A nanobody against a DUF465 domain-containing protein

The starting design is a nanobody (VHH) of 117 residues that sits against a helical surface of a DUF465 domain-containing protein from a Gammaproteobacteria bacterium. All structures and binding outcomes described here are computed, and none has been measured in an experiment.

The target sequence, which may be one domain of the protein: MSKAKPDPIHHRIRHLVSRFPDREEIIRKLHVTNVNFEALCDRYHQVSEEIEGLHRQGGAAVEDIDALKHRRAALEEELMGMMSAGTRI

The starting nanobody: QVQLAESGGGLVQPGGSLRLSCSASGGIFRIVLMGWYRQAPGKQRELVASIFAGPSGSTNYADSVKGRFTISRDNVEKRVYLEMNNLKPEDTAVYYCNAEDSFGQYWGQGTQVTVSS

Backbone model:
């Protein structure tokens, strides 16, 4: 029961935590404390959901998925940089 | 607010070359990706090329332009370029500069490229 509504943040960061499972603590900390990190997480979530949606449809054009994956990779590079900088201080 | 300004479009014969330029200005945001999309009449807007703003500088190209187009950037002046060589009639489209930061994607007004005899 108490676990049923612990945080709406869990859903918003699930793709990022799945990608970086050993980083969940810093992800949660930055999500609460850094507005740019929160915004990037939301964009990462949106792109990840869009990729999943195209896969569920089947027959999606390869170029559309490749473009989304390149966007996701750009967001990942920035998020990784922020996670590294956050752990220094 | 990020503002994007494109230049370099025009009319060119098949086999010719053009260089598109796009500058980003406005607010102080961390751009993560810049690129070029195009839209021909009756078609959906499609990616042409994109490049990471981050240190890796990773690029992506549509298959139809690989080997003919080159995307590059100037981090000091916050510009992105598209060198288009061996242009073909099917490259005729409005070309849009695109940038993405933490808060959204931004688009230029578009520049027309016409490849015709």
């Amino acid at each position: 029961m108490s676990k049923a509504k612990p945080d709406p943040i869990h859903h918003r960061i699930r793709h990022l935590v799945s990608r970086f499972p050993d980083r969940e603590e810093i992800i949660r900390k930055l999500h609460v404390t850094n507005v740019n990190f929160e915004a990037l997480c939301d964009r990462y979530h949106q792109v990840s959901e869009e990729i999943e949606g195209l896969h569920r449809q089947g027959g999606a054009a390869v170029e559309d998925i490749d473009a989304l994956k390149h966007r996701r990779a750009a967001l990942e590079e920035e998020l990784m940089g922020m996670m590294s900088a956050g752990t220094r201080i | 607010q990020v503002q994007l300004a494109e230049s370099g479009g025009g009319l060119v014969q098949p086999g010719g070359s053009l260089r598109l330029s796009c500058s980003a200005s406005g607010g102080i945001f961390r751009i993560v990706l810049m690129g070029w999309y195009r839209q021909a009449p009756g078609k959906q807007r499609e990616l042409v090329a994109s490049i990471f703003a981050g240190p890796s500088g990773s690029t992506n190209y549509a298959d139809s332009v690989k080997g003919r187009f080159t995307i590059s950037r100037d981090n000091v002046e916050k510009r992105v370029y598209l060198e288009m060589n061996n242009l073909k009639p099917e490259d005729t489209a409005v070309y849009y500069c695109n940038a993405e930061d933490s808060f959204g994607q931004y688009w230029g007004q578009g520049t027309q490229v016409t490849v015709s005899s």

Residues are numbered sequentially along each chain, not by an antibody scheme. In the binder's CDR1, Arg30 forms a salt bridge with target Glu78, Val32 rests against the same glutamate, and Leu33 lies on target Arg71 and Ala74. In CDR2, Phe52 covers target His70, Ala73, Ala74 and Glu77. Binder Ser50 and Ser58 hydrogen-bond to that histidine, while Pro55 touches target Glu77 and Ser56 hydrogen-bonds to it. In CDR3, Glu100 pairs with target Arg43 and Arg71, and Ser102 and Phe103 meet target Leu40 and Ala39, respectively. Framework residues Leu47 and Asn60 lean on target Ala67 and His70.

The first variant combines p.Phe52His, p.Gly54Thr and p.Pro55Ser in CDR2, and predicted affinity rises. His52 still covers target His70, Ala73 and Ala74 and adds hydrogen bonding to His70, while Thr54 and Ser55 both hydrogen-bond to target Glu77. Farther away, binder Phe29 and Ser102 reach target Asn36, and binder Asp63 meets target Glu63. Hydroxyl groups suit a carboxylate partner, but the gain cannot be assigned to any one replacement. This variant becomes the current lead, the design on which further replacements are made and judged.

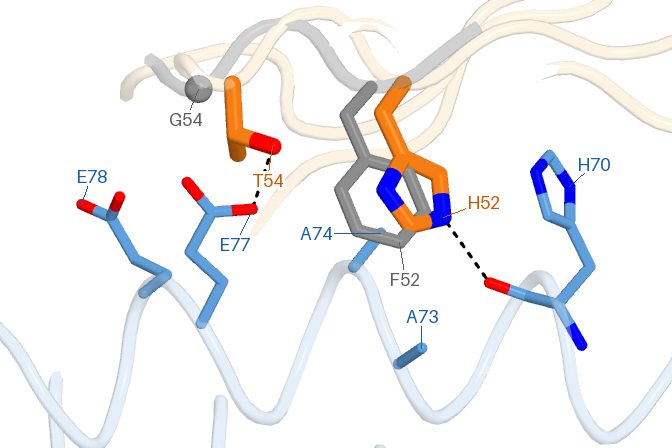
The replacements p.Phe52His and p.Gly54Thr beside target His70, Ala73, Ala74, Glu77 and Glu78, with old side chains gray, new ones orange and target residues blue. These views use one predicted model apiece and draw its polar contacts as dashes; a bond that most other predictions lack is treated as absent in the text.

With p.Ser56Leu, also in CDR2, the design ranks worse. Serine hydrogen-bonds to target Glu77 through both backbone and side chain, whereas leucine only grazes it, and the backbone bond from neighbouring Ser55 disappears too. The loss of this polar network probably explains the result, and Ser56 stays.

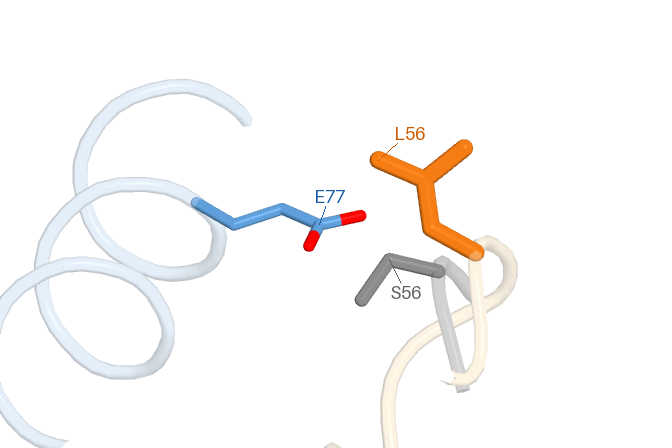
The replacement p.Ser56Leu beside target Glu77.

The CDR1 replacement p.Leu33Arg sends computed binding sharply down. Leucine lies against target Arg71 and Ala74, but with arginine the binder cannot be placed reliably. A long, positive side chain is plausibly unwelcome beside the target's own arginine. The current lead is kept.

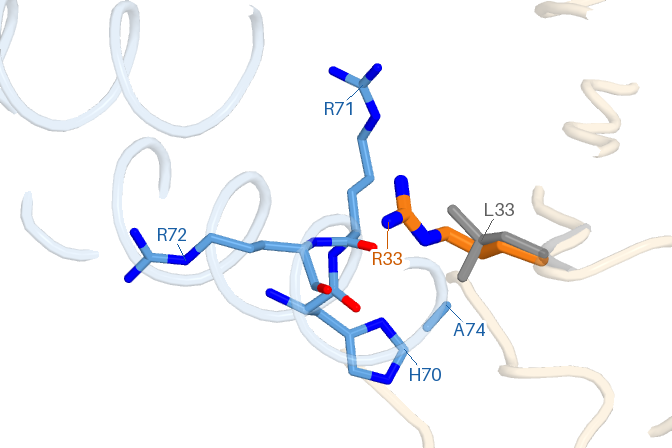
The replacement p.Leu33Arg, laid onto the earlier pose, with target His70, Arg71, Arg72 and Ala74.

A variant carrying p.Ser56Pro is predicted to bind worse and is set aside. Proline has neither a hydroxyl nor a backbone NH to offer target Glu77, and it makes no lasting contact. Binder Ser55 also loses its hydrogen bonds to that glutamate, and Thr54 its packing. A new bond from binder His52 to Glu77 apparently does not compensate.

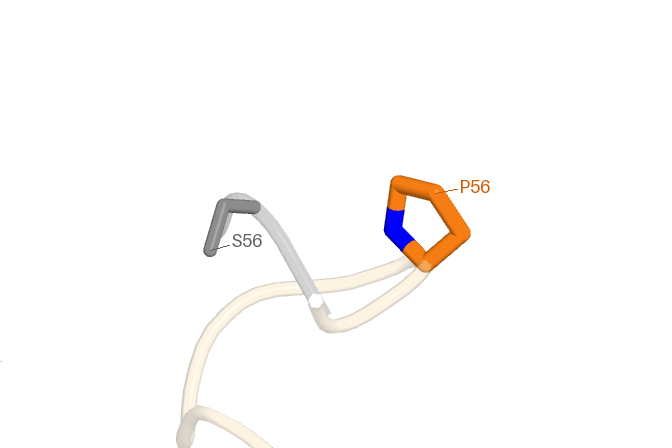
The replacement p.Ser56Pro, with the old binder laid onto the new pose and no target residue near enough to draw.

Predicted binding is improved by p.His52Ile in CDR2. Isoleucine gives up the hydrogen bonds to target His70 but still lies against His70, Ala73 and Ala74, while binder Thr54 loses its packing on target Glu77. A patch formed by alanine methyl groups and a histidine ring may suit an aliphatic partner better than a polar one. Ile52 is carried forward.

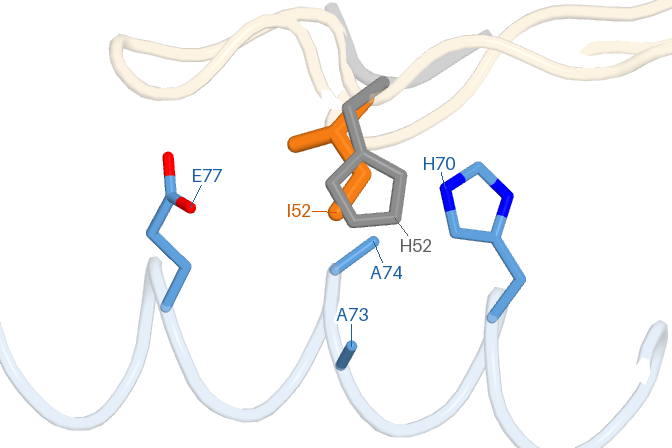
The replacement p.His52Ile against target His70, Ala73, Ala74 and Glu77.

The variant with p.Leu33Ile ranks better. Isoleucine keeps leucine's contacts with target Arg71 and Ala74 and also reaches His70. The two side chains are isomers, so the benefit probably comes from shape, with branching nearer the backbone fitting this part of the helix more closely. Ile33 joins the current lead.

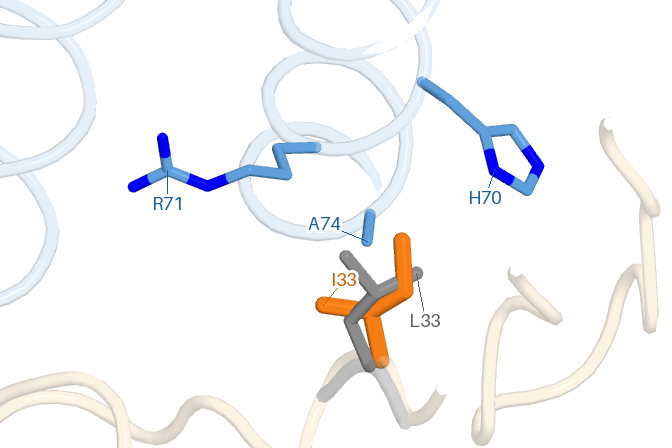
The replacement p.Leu33Ile against target His70, Arg71 and Ala74.

When p.Ser55Pro in CDR2 accompanies p.Asp101Asn and p.Phe103Gly in CDR3, predicted affinity falls steeply. In the current lead, Ser55 and Asp101 only brush target Glu77 and Arg43, respectively, while Phe103 rests on target Ala39. The variant yields no dependable complex and is dropped. Removal of the ring is a natural suspect, although this combination cannot establish it.

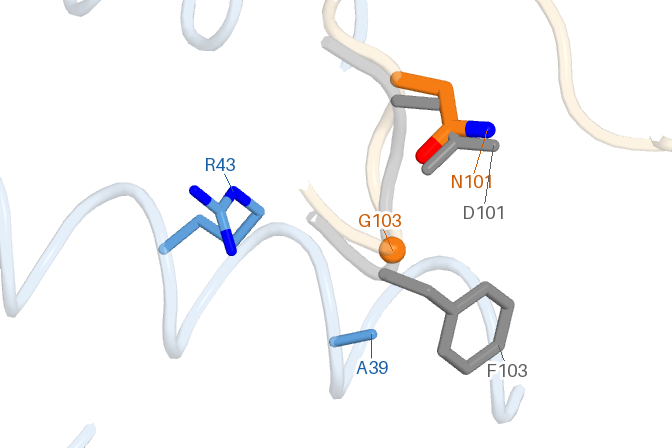
The replacements p.Phe103Gly and p.Asp101Asn, laid onto the earlier pose, with target Ala39 and Arg43.

The combination of p.Ile33Arg, p.Ser58Phe and p.Asp101Asn ranks far worse and is not kept. Its position on the target is uncertain, so new contacts cannot be read. Arginine again displaces a nonpolar residue beside target Arg71, which may be enough, given its effect alone. Phenylalanine also removes the Ser58 hydroxyl that bonds to target His70.

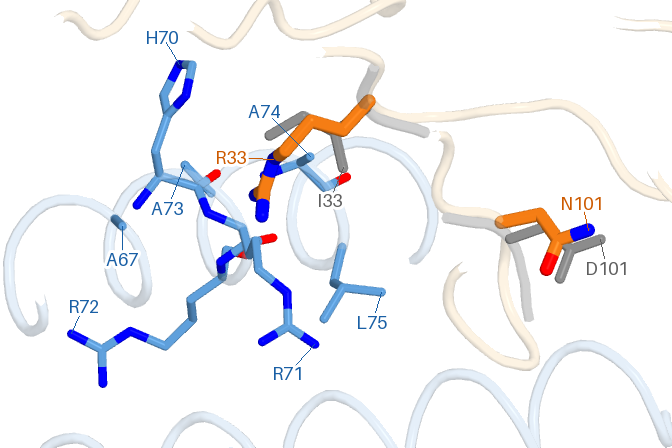
The replacements p.Ile33Arg and p.Asp101Asn, laid onto the earlier pose, with target Ala67 and His70 through Leu75.

With p.Ser58Gly, p.Glu100Asp and p.Asp101Asn together, predicted binding is greatly reduced. Gly58 keeps the backbone bond to target His70 but lacks the side-chain one. The shorter Asp100 still forms salt bridges with target Arg43 and Arg71, though its packing moves from the former to the latter, and Asn101 remains peripheral. Binder Tyr37, Asn98 and Gln105 even gain contacts with target Arg71. These changes do not readily explain so large a loss, and the current lead stands.

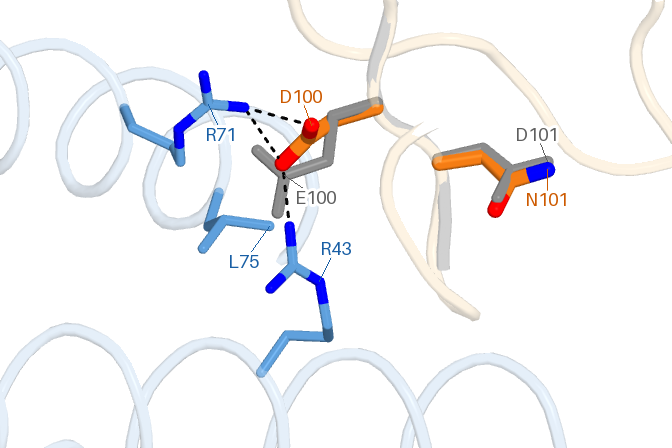
The replacements p.Glu100Asp and p.Asp101Asn near target Arg43, Arg71 and Leu75.

On its own, p.Asp101Asn leaves predicted binding essentially unchanged. Either side chain only skims target Arg43, so the charge seems to matter little. The losses in the combinations containing this replacement therefore probably arise from their other members. Asp101 is retained.

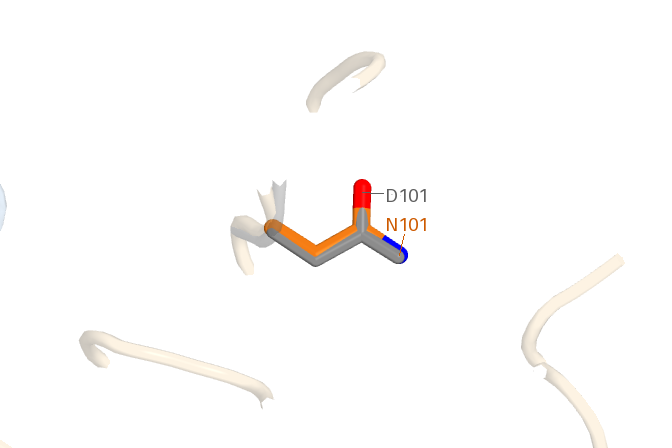
The replacement p.Asp101Asn, with no target residue near enough to draw.

The CDR2 reversion p.Thr54Gly ranks about the same as the current lead. Glycine loses threonine's hydrogen bond to target Glu77 and hardly contacts it. That bond appears dispensable, perhaps because binder Ser56 already engages the carboxylate. Thr54 stays in place.

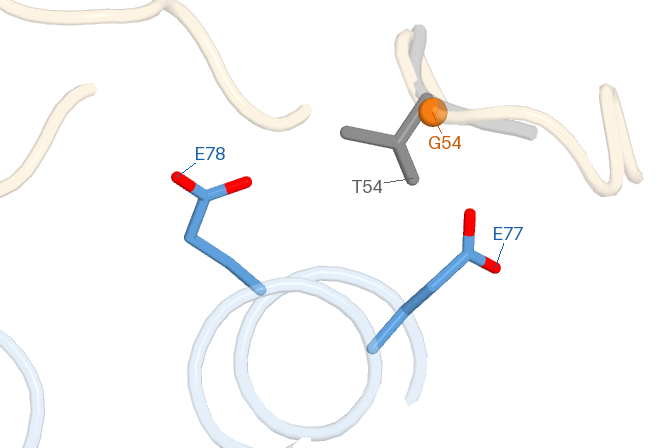
The replacement p.Thr54Gly beside target Glu77 and Glu78.

Computed binding goes far down with p.Phe103Gly alone. The ring that lies on target Ala39 is gone, and no trustworthy arrangement of the complex emerges. Lost nonpolar contact and a more flexible CDR3 may both contribute. This replacement could account for the earlier combination that contains it, and Phe103 is kept.

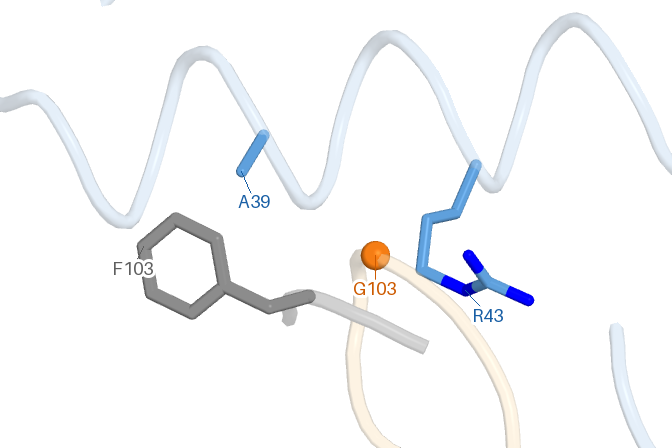
The replacement p.Phe103Gly, laid onto the earlier pose, with target Ala39 and Arg43.

After p.Thr54Ser, predicted affinity holds roughly steady. Serine preserves the hydrogen bond to target Glu77 without threonine's methyl group. With glycine also tolerated, this position seems to accept various small residues. The current lead does not change.

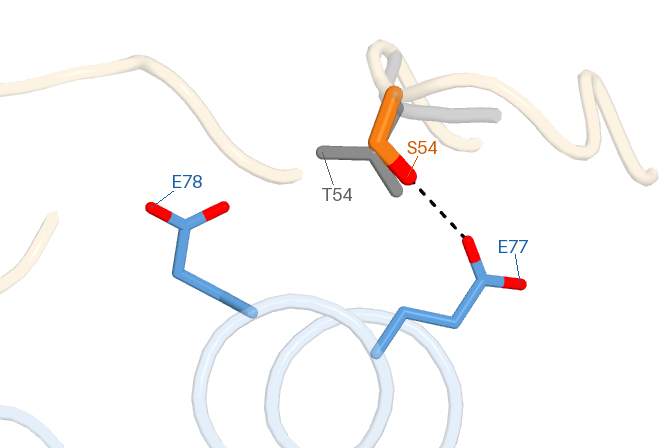
The replacement p.Thr54Ser beside target Glu77 and Glu78.

A CDR1 variant with p.Phe29Trp, p.Val32Glu and p.Ile33Val is predicted to bind much worse and is discarded. In the current lead, Phe29 meets target Asn36, Val32 meets target Ala74 and Glu78, and Ile33 spans target His70, Arg71 and Ala74. The variant has no reliable placement. Repulsion between the new glutamate and target Glu78 is plausible, but it cannot be separated from the larger ring at position 29 or the shorter side chain at 33.

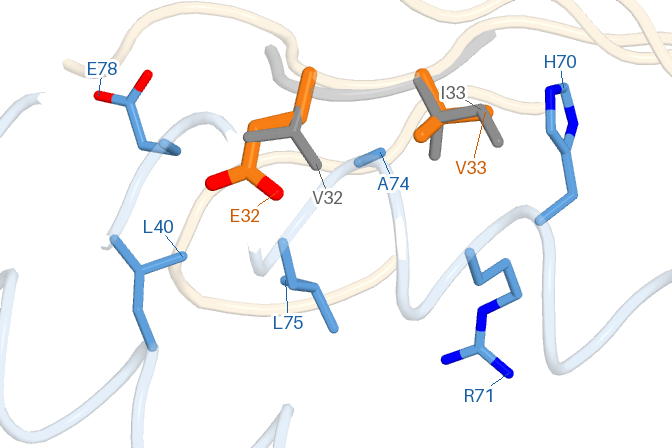
The replacements p.Val32Glu and p.Ile33Val, laid onto the earlier pose, with target Leu40, His70, Arg71, Ala74, Leu75 and Glu78.

Introducing p.Ser50Asp, p.Ile51Gln and p.Ile52Lys into CDR2 makes predicted affinity fall sharply. Beforehand, Ser50 hydrogen-bonds to target His70, Ile51 scarcely reaches it, and Ile52 covers it along with the nearby alanines. Afterwards the binding geometry is unresolved. Burying charges on this patch could be costly, and glutamine may disturb the support for the loop. None of the three is adopted.

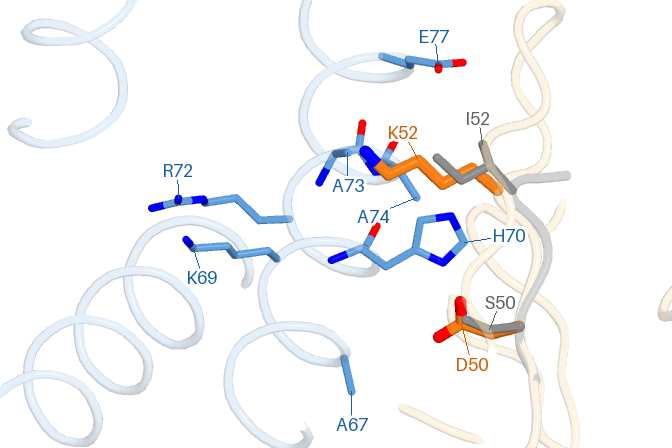
The replacements p.Ile52Lys and p.Ser50Asp, laid onto the earlier pose, with target residues including His70, Ala73, Ala74 and Glu77.

The single replacement p.Ile52Gly ranks far worse and is rejected. Glycine keeps no stable hold where isoleucine covers target His70, Ala73 and Ala74. The binder shifts, and its Phe29 and Val32 lose contact with target Asn36 and Glu78, respectively. Position 52 thus appears to help seat CDR1 as well.

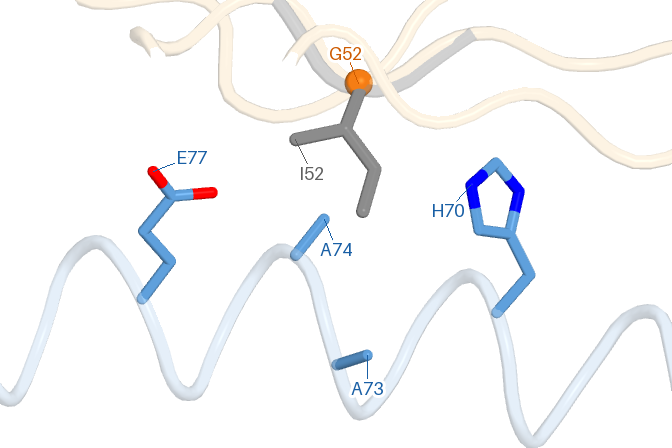
The replacement p.Ile52Gly with target His70, Ala73, Ala74 and Glu77.

With p.Ile52Ala, predicted binding is about unchanged. Alanine only lightly touches target His70 and Ala74, while binder Val32 gains contact with target Leu75 and binder Thr54 with target Glu77. The contrast with glycine suggests that bulk is not essential: a methyl group, or the firmer backbone that comes with it, may suffice. Ile52 remains in the current lead.

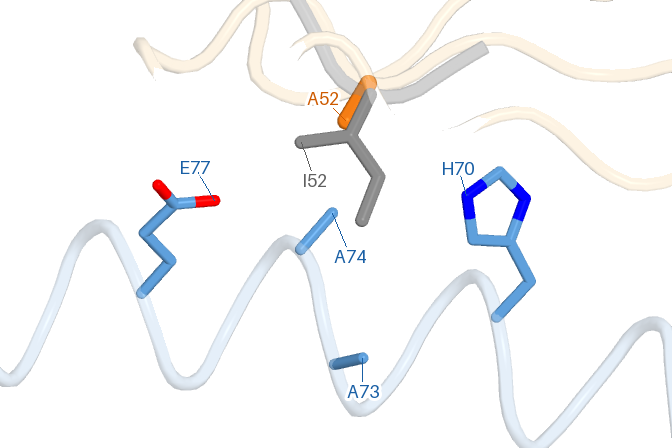
The replacement p.Ile52Ala with target His70, Ala73, Ala74 and Glu77.

The CDR3 variant p.Phe103Tyr ranks roughly level with the current lead. Tyrosine rests on target Ala39 as phenylalanine does, which suggests that the ring supplies what is needed and the hydroxyl adds little. Phe103 is retained.

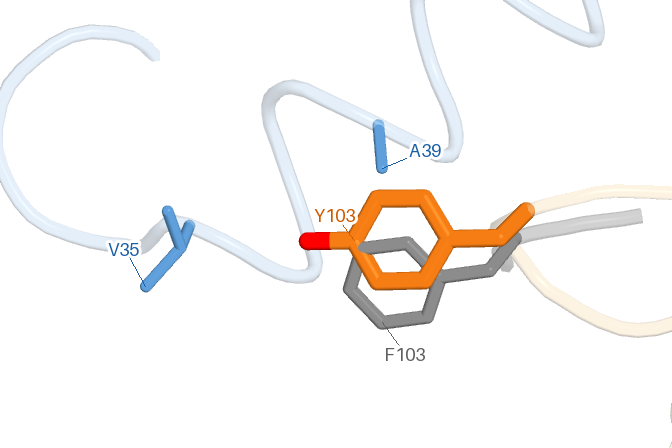
The replacement p.Phe103Tyr beside target Val35 and Ala39.

The best design overall carries p.Leu33Ile, p.Phe52Ile, p.Gly54Thr and p.Pro55Ser relative to the start. It is predicted to bind far better than the starting nanobody, and its interface is modelled with confidence.

Its sequence: QVQLAESGGGLVQPGGSLRLSCSASGGIFRIVIMGWYRQAPGKQRELVASIIATSSGSTNYADSVKGRFTISRDNVEKRVYLEMNNLKPEDTAVYYCNAEDSFGQYWGQGTQVTVSS

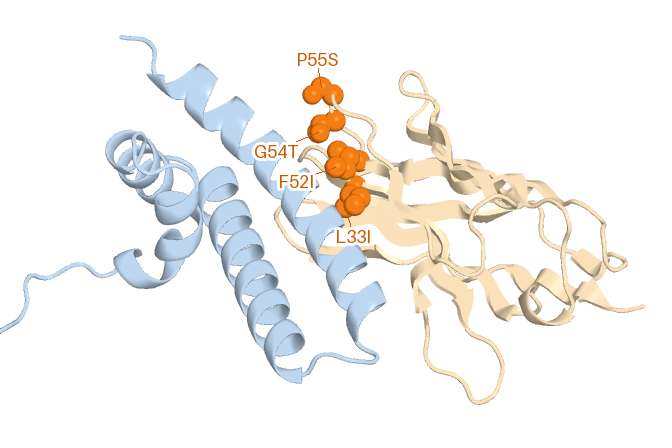
The whole final complex, with the target pale blue, the binder pale orange and the side chains that differ from the start as orange spheres.

Against this target, the predictions favor nonpolar cover for the helical patch around His70, Ala73 and Ala74. Binder position 33 does better with isoleucine than leucine, and position 52 does well with isoleucine or alanine. They also favor an aromatic ring, phenylalanine or tyrosine, at binder position 103 over target Ala39, and serine at 56 to hydrogen-bond with target Glu77. The best design keeps binder Ser50 and Ser58 on target His70, binder Glu100 between target Arg43 and Arg71, and binder Arg30 and Val32 at target Glu78, although no variant tests these individually. Binder positions 54 and 101 tolerate the modest changes tried.

The predictions disfavor arginine at binder position 33, glycine at 52 or 103, and leucine or proline at 56. On the weaker evidence of combined replacements, they also argue against new charges at 32, 50 or 52, and against shortening Glu100 while removing the Ser58 hydroxyl.